Mutating a nanobody against a Micromonospora DUF4326 protein

The target is a DUF4326 domain-containing protein from Micromonospora.

Target sequence: MSGSEPVVGDFAAGEGRRRRVRVQGDLYHPVVPPGAVYVGRQGFGLRRSPWANPFSLRKHDRAEALRLYRQWLVGQPALVDRARRELTGKQLACWCRVEDACHADVLAEIIG

Starting nanobody, numbered sequentially rather than by an antibody scheme: DVQLVESGGGLVQPGGSLRLSCAASGRTSSILLMGWFRQAPGKEREFIGAINWRTGKIYYALSEKGRFTISRDNSKNTLYLQMNSLRPEDTAVYYCAALIRYGNDEYDYTFYWGQGTLVTVSS

All structures and effects on binding here are a prediction model's estimates, not measurements.

1. Problem: The template, meaning the best design so far, begins as the starting nanobody. Its CDR3 residue Phe111 lies against target Gln42, Gly43 and Phe44. Does Phe111Met hurt or help predicted binding? Solution: It hurts, and the template stays. Methionine touches the same residues, but binder Tyr109 loses its contacts with target Arg41 and Gln42. The ring may help position this version of the loop.

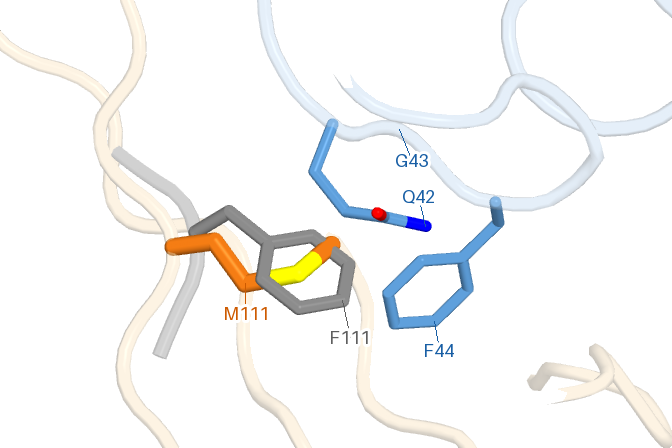
Phe111Met beside target Gln42, Gly43 and Phe44, with the old side chain gray, the new one orange and target residues blue. In every panel, a dashed line is a polar contact in that particular model; some don't hold up in repeat predictions, and the text doesn't count them.

2. Problem: Tyr102 in CDR3 rests on target Leu57 and Arg58. Before Tyr102Asp goes on an order sheet, is it expected to hurt binding? Solution: No, it is essentially neutral and is not kept. Aspartate hydrogen-bonds to target Ser56 and still touches Arg58, but binder Tyr107 and Tyr109 lose contacts with target Arg41. Gains and losses plausibly cancel.

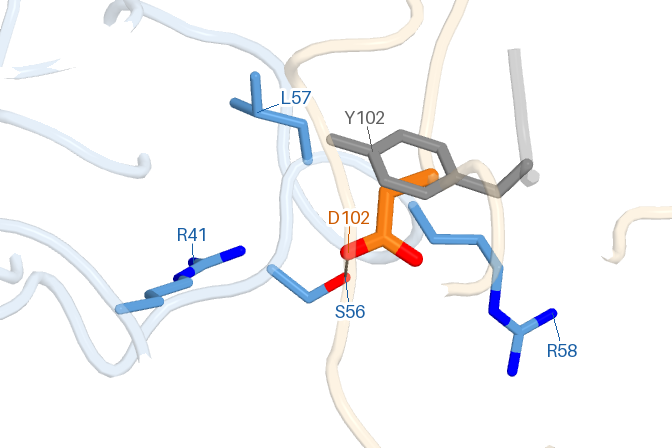
Tyr102Asp with target Arg41, Ser56, Leu57 and Arg58.

3. Problem: Thr110 in CDR3 only grazes target Arg58. Is Thr110Phe neutral for predicted binding? Solution: No, it is detrimental and is dropped. The ring reaches target Ser56, but binder Asp105 loses its salt bridge to target Arg97, and binder Tyr107 its backbone hydrogen bond to target Arg41. Accommodating the ring may displace its neighbours.

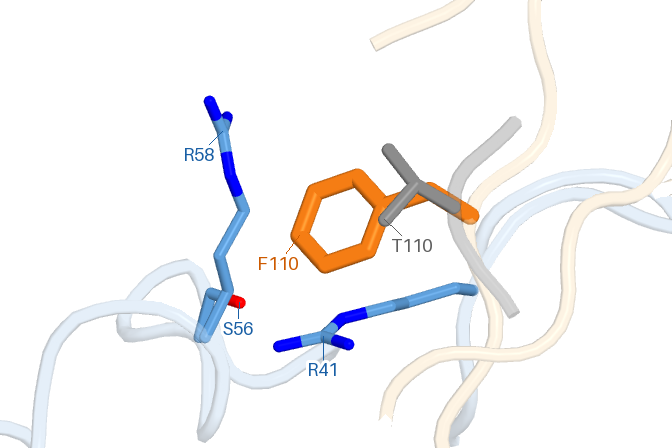
Thr110Phe with target Arg41, Ser56 and Arg58.

4. Problem: In CDR3, Asp105 pairs with target Arg97, Tyr107 lies against target Arg22, Leu27 and Trp95, and Thr110 makes little contact. Compared with the template, do Asp105Glu, Tyr107Gln and Thr110Trp improve modelled binding? Solution: No, it declines, so none is kept. Glu105 pairs with target Arg62 but nears the target's like-charged Asp100. Gln107 moves to target Leu57 and Cys96, and Trp110 meets target Arg41, Pro54 and Ser56. Repulsion and lost aromatic packing may both contribute.

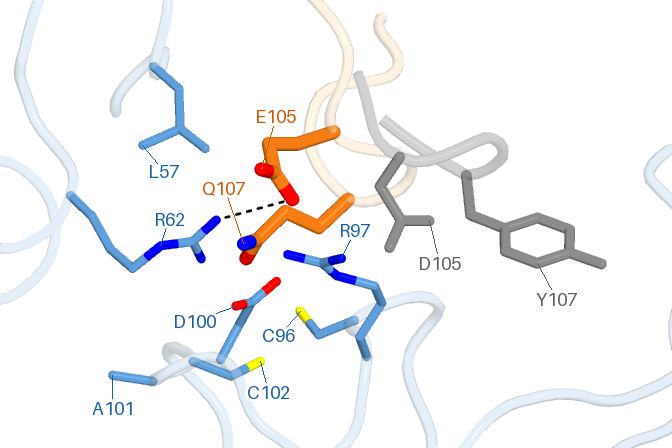
Tyr107Gln and Asp105Glu near target Leu57, Arg62, Cys96, Arg97 and Asp100, with the old binder laid onto the new pose.

5. Problem: Asn52 in CDR2 touches and hydrogen-bonds to target Tyr28. Is predicted binding preserved, improved or reduced following Asn52Lys? Solution: Greatly reduced, and Asn52 stays. The mutant cannot be placed reliably on the target, so its contacts are unknown. A long, charged side chain may fit poorly where a short amide sits.

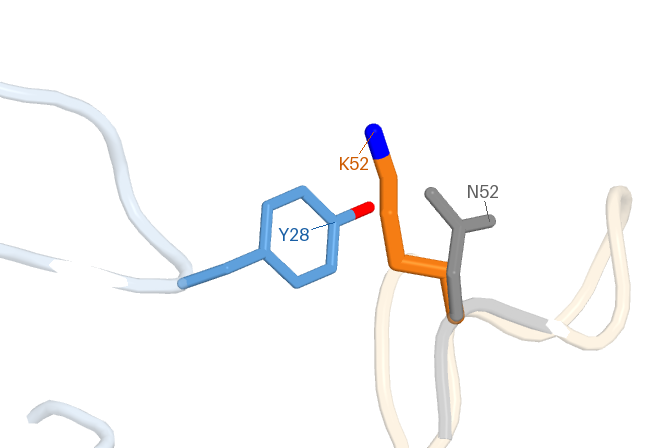
Asn52Lys beside target Tyr28, with the mutant laid onto the template's pose.

6. Problem: Tyr109 in CDR3 touches target Leu27 and Arg41 and hydrogen-bonds to the Gln42 backbone, while binder Tyr102 and Thr110 lie by target Arg58. Predict the effect of Tyr102Asp, Tyr109Phe and Thr110Phe on complex formation. Solution: It is predicted to be favoured, and this mutant becomes the template. Asp102 forms a salt bridge with target Arg41 and hydrogen-bonds to Ser56 and the backbone of Leu57 and Arg58. Phe109 meets target Leu27 and Trp95, its backbone bonding to Arg41, while Phe110 covers target Arg41 and Ser56. Neither Tyr102Asp nor Thr110Phe helps alone, so the mutations may cooperate, though Tyr109Phe is untested by itself.

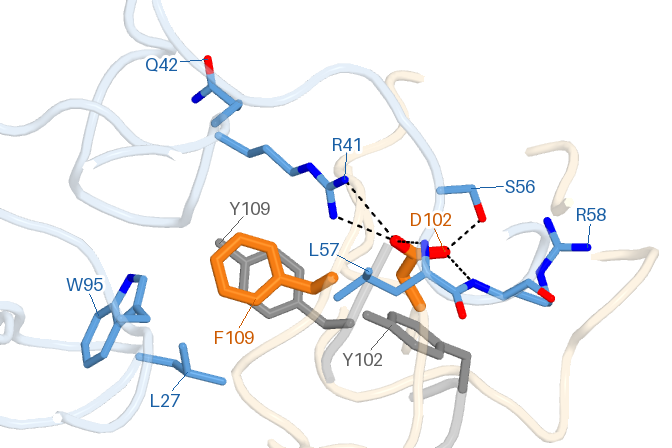
Tyr109Phe and Tyr102Asp with target Leu27, Arg41, Gln42, Ser56, Leu57, Arg58 and Trp95.

7. Problem: Arg27 in CDR1 touches the like-charged target Arg58. Gly35 in CDR1 and Ile51 in CDR2 just brush target Phe44 and Tyr28, respectively. Say whether Arg27Lys, Gly35Asn and Ile51Val together hurt or help predicted binding. Solution: They hurt badly and are discarded. No dependable pose emerges, so contacts cannot explain the result.

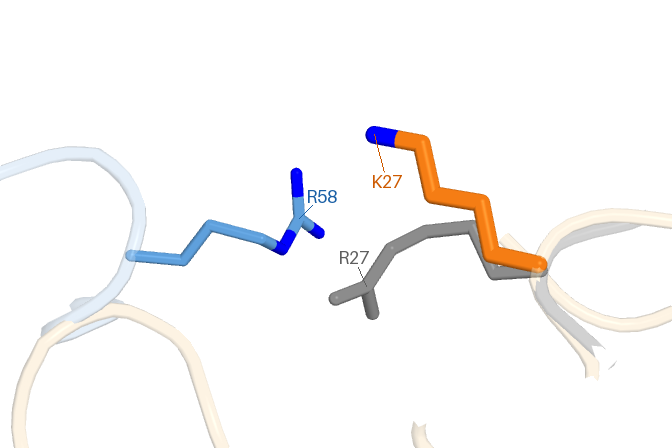
Arg27Lys beside target Arg58, with the mutant laid onto the template's pose.

8. Problem: Binder Phe111 still rests on target Gln42, Gly43 and Phe44. Before ordering Phe111Met on this template, should we expect it to hurt binding? Solution: No, it is predicted to help and is carried forward. Methionine keeps those partners, binder Phe109 gains target Gly43, and framework Trp113 touches and hydrogen-bonds to target Gln42. The same mutation hurts in mutant 1, so its flexibility probably pays only within the remodelled CDR3.

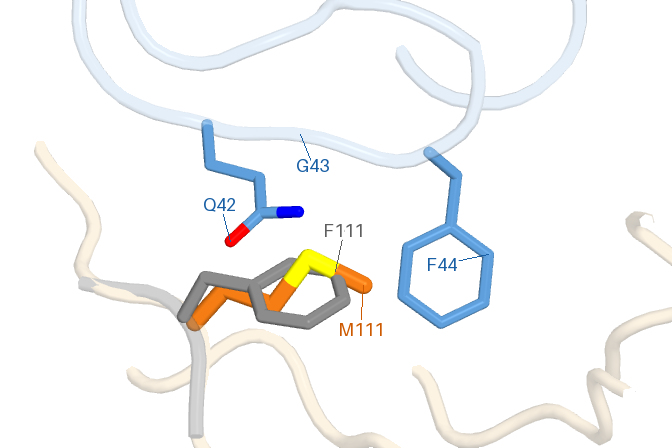
Phe111Met with target Gln42, Gly43 and Phe44.

9. Problem: Leu33 in CDR1 contacts target Leu27, Tyr28 and Phe44. Is Leu33Ala neutral as far as computed binding goes? Solution: No, it is beneficial and joins the template. Alanine retains target Tyr28 and Phe44, while framework Leu62 and the backbone of framework Tyr60 now reach target His29. A smaller side chain may let this target loop settle closer.

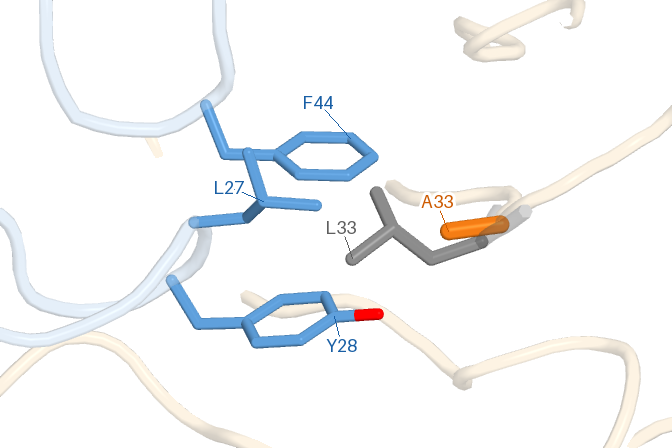
Leu33Ala with target Leu27, Tyr28 and Phe44.

10. Problem: Binder Phe110 covers target Arg41 and Ser56. Does Phe110Met improve predicted binding over the template? Solution: No, it is on a par, and Phe110 stays. Methionine covers the same residues, suggesting that an aromatic ring is unnecessary here.

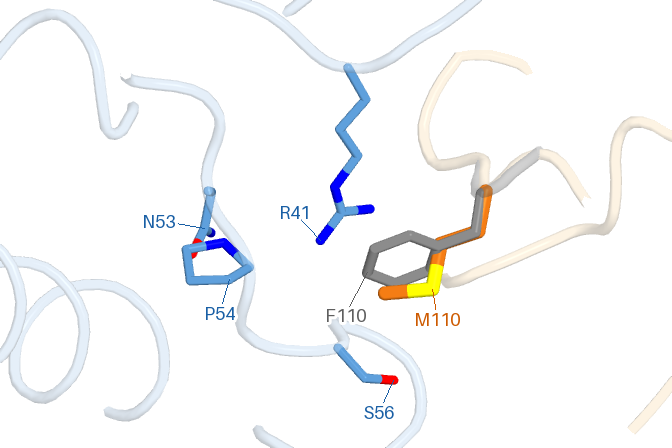
Phe110Met with target Arg41, Asn53, Pro54 and Ser56.

11. Problem: In CDR2, Ala50 touches target Tyr28 and Phe44, and Tyr59 touches target Tyr28 and His29. Binder Asp102 bonds to target Arg41 and Ser56 through Arg58. Is modelled binding preserved, improved or reduced following Ala50Tyr, Tyr59Leu and Asp102Trp? Solution: Sharply reduced, leaving the template unchanged. Tyr50 adds a hydrogen bond to the target's Tyr28 backbone, but Leu59 scarcely reaches that residue and Trp102 merely leans on target Arg58. Losing the aspartate's polar network is one likely cost among the three changes.

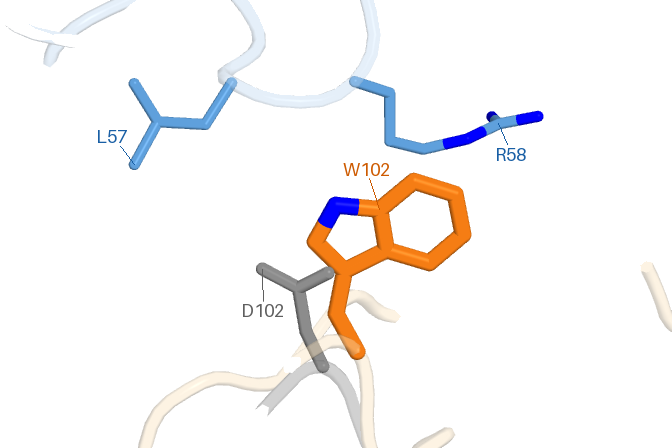
Asp102Trp near target Leu57 and Arg58, with the old binder laid onto the new pose.

12. Problem: Binder Ala33 sits against target Tyr28 and Phe44. Predict the effect of Ala33Ile on complex formation. Solution: It is predicted to be strongly disfavoured, so alanine remains. Isoleucine keeps both partners and adds target Leu27, just as leucine does. Both larger residues fare worse than alanine, which suggests that the extra contact amounts to crowding.

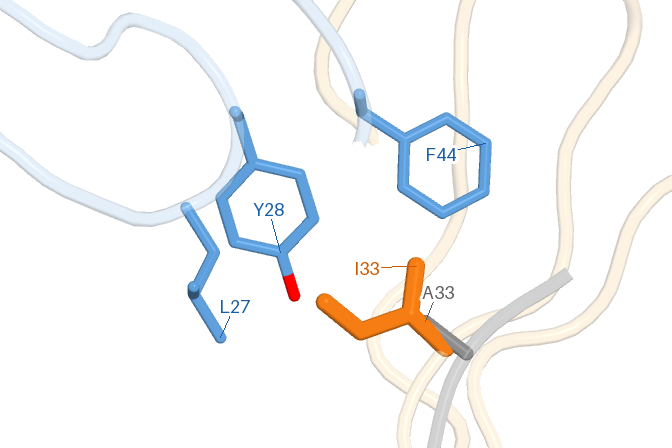
Ala33Ile with target Leu27, Tyr28 and Phe44.

13. Problem: Binder Asn52 bonds to target Tyr28. In CDR3, Tyr107 contacts target Arg22, Leu27 and Trp95, and Asp108 touches target Leu57 and pairs with Arg62. Do Asn52Tyr, Tyr107Asn and Asp108Ser hurt or help predicted binding? Solution: They hurt severely and are dropped. The new residues hydrogen-bond to target Tyr28, Arg22 and Arg41, respectively, but position 107 leaves target Leu27 and the framework releases target His29. The new bonds apparently cannot replace the lost packing.

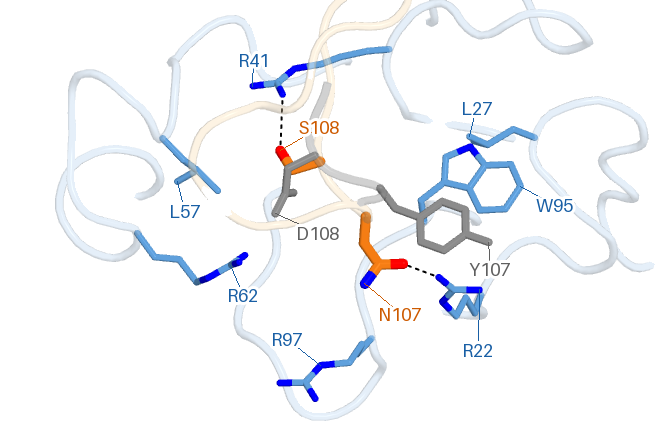
Tyr107Asn and Asp108Ser with target Arg22, Leu27, Arg41, Leu57, Arg62 and Trp95.

14. Problem: Binder Asn52 meets target Tyr28, binder Phe109 meets target Leu27 and Trp95, and binder Phe110 meets target Arg41 and Ser56. Before Asn52Tyr, Phe109Tyr and Phe110Gly are ordered, are they expected to hurt binding? Solution: Yes, predicted binding suffers greatly, and the template stands. Tyr52 lies on target Tyr28, Tyr109 trades target Trp95 for Gln42 and Gly43, and Gly110 has no lasting contact. The framework again releases target His29, hinting at the shared Asn52Tyr without isolating it.

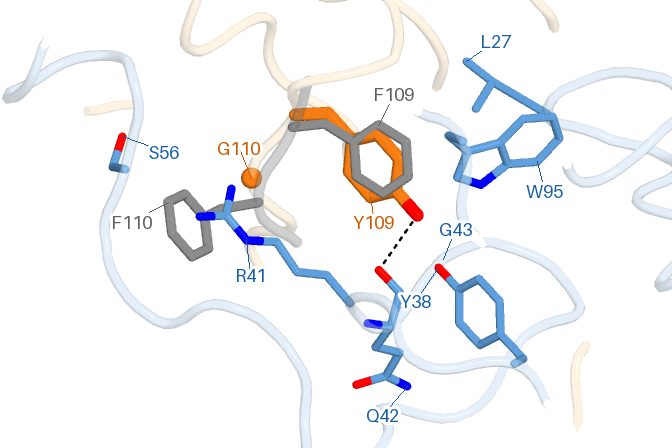
Phe109Tyr and Phe110Gly with target Leu27, Arg41, Gln42, Gly43, Ser56 and Trp95.

15. Problem: Binder Phe110 lies over target Arg41 and Ser56. Is Phe110Glu neutral for predicted binding? Solution: Yes, and the template keeps phenylalanine. Glutamate forms salt bridges with target Arg41 and Arg48, which may only repay the lost packing and the cost of stripping water from the charges.

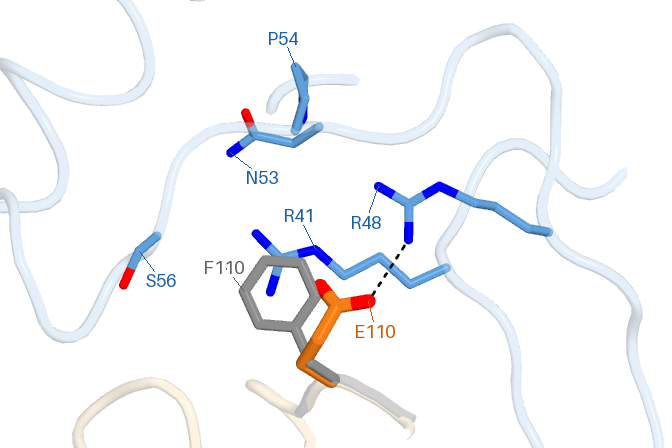
Phe110Glu with target Arg41, Arg48 and Ser56.

16. Problem: Binder Tyr59 touches target Tyr28 and His29. In CDR3, Leu99 touches target Phe44, and Tyr107 touches target Arg22, Leu27 and Trp95. Do Tyr59His, Leu99Asp and Tyr107His improve computed binding over the template? Solution: No, it declines, and none is retained. His59 loses target His29, Asp99 sets a charge against target Phe44, and His107 keeps its partners, now hydrogen-bonding to target Arg22. Weaker hydrophobic packing is a plausible cause.

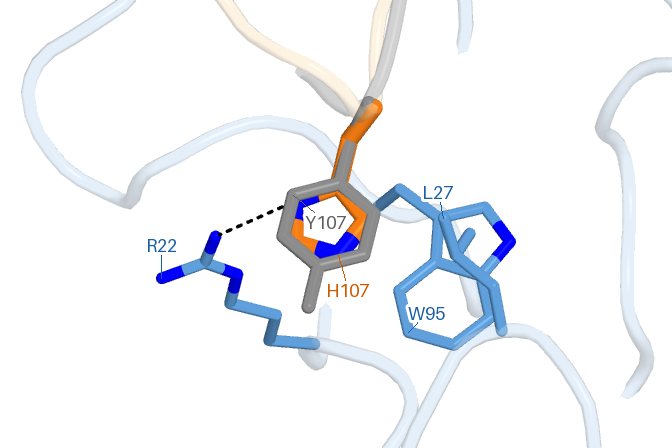
Tyr107His with target Arg22, Leu27 and Trp95.

17. Problem: Binder Ala50 and Tyr59 both contact target Tyr28, while Glu106 in CDR3 skims target Leu27. Is predicted binding preserved, improved or reduced following Ala50Trp, Tyr59Trp and Glu106Trp? Solution: Much reduced, so the template holds. Trp50 touches target Tyr28 and Phe44, Trp59 keeps only target His29, and Trp106 reaches target Leu27 and Trp95. Binder Tyr107 loses target Leu27 and the framework loses target His29, so the large rings may displace useful contacts.

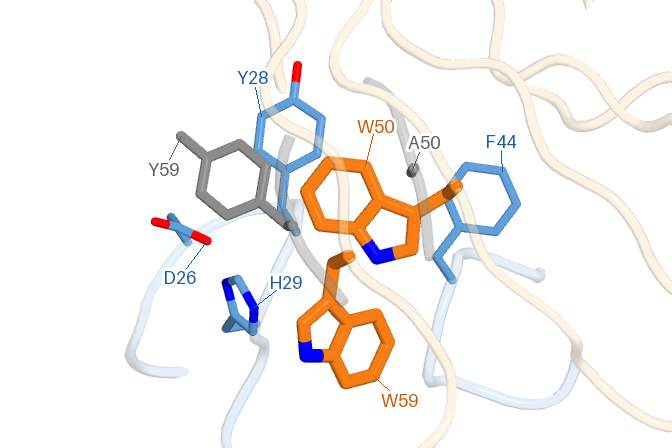
Ala50Trp and Tyr59Trp with target Asp26, Tyr28, His29 and Phe44.

18. Problem: Met34 in CDR1 hardly reaches target Phe44, binder Leu99 rests on it, and binder Tyr59 contacts target Tyr28 and His29. Predict the effect of Met34Phe, Tyr59Leu and Leu99Met on complex formation. Solution: It is predicted to be strongly disfavoured, and the mutant is set aside. Contacts change little beyond Met99 adding target Leu27, so they do not explain the result. Position 34 usually faces a nanobody's core, where phenylalanine might strain the fold.

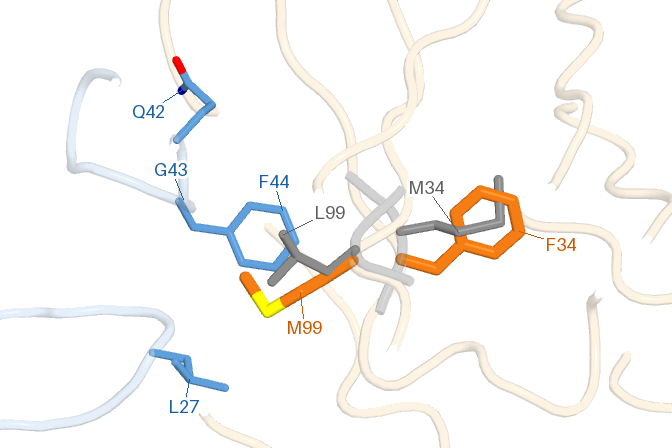
Leu99Met and Met34Phe with target Leu27, Gln42, Gly43 and Phe44.

The best design overall is mutant 9, carrying Leu33Ala, Tyr102Asp, Tyr109Phe, Thr110Phe and Phe111Met. It is predicted to bind far better than the starting nanobody, with a confidently modelled interface.

Final sequence: DVQLVESGGGLVQPGGSLRLSCAASGRTSSILAMGWFRQAPGKEREFIGAINWRTGKIYYALSEKGRFTISRDNSKNTLYLQMNSLRPEDTAVYYCAALIRDGNDEYDFFMYWGQGTLVTVSS

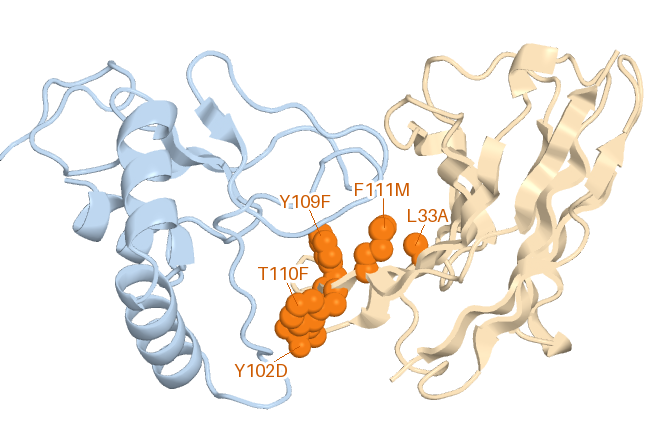
The final complex, with the target pale blue, the binder pale orange and side chains that differ from the start as orange spheres.

The predictions favour a binder that surrounds target Phe44 with nonpolar side chains: Ala33, Phe37, Phe47, Ala50, Leu99 and Met111. Position 33 does best small, and methionine beats phenylalanine at 111 only in the remodelled CDR3. Target Tyr28 and His29 appear to suit the binder's short, polar Asn52 and aromatic Tyr59, while target Leu27 and Trp95 take the rings of binder Tyr107 and Phe109.

On the target's basic side, the favoured design places Asp102 by target Arg41 and Ser56, a gain seen only alongside the mutations at 109 and 110. Binder Asp105 and Asp108 pair with target Arg97 and Arg62, and position 110 accepts phenylalanine, methionine or glutamate about equally. The predictions argue against leucine or isoleucine at 33 and lysine at 52. Less certainly, because these mutations come in groups, they also disfavour large rings at 50 or 52, a charge at 99, and removal of Tyr59, Asp102 or Tyr107 from the binder.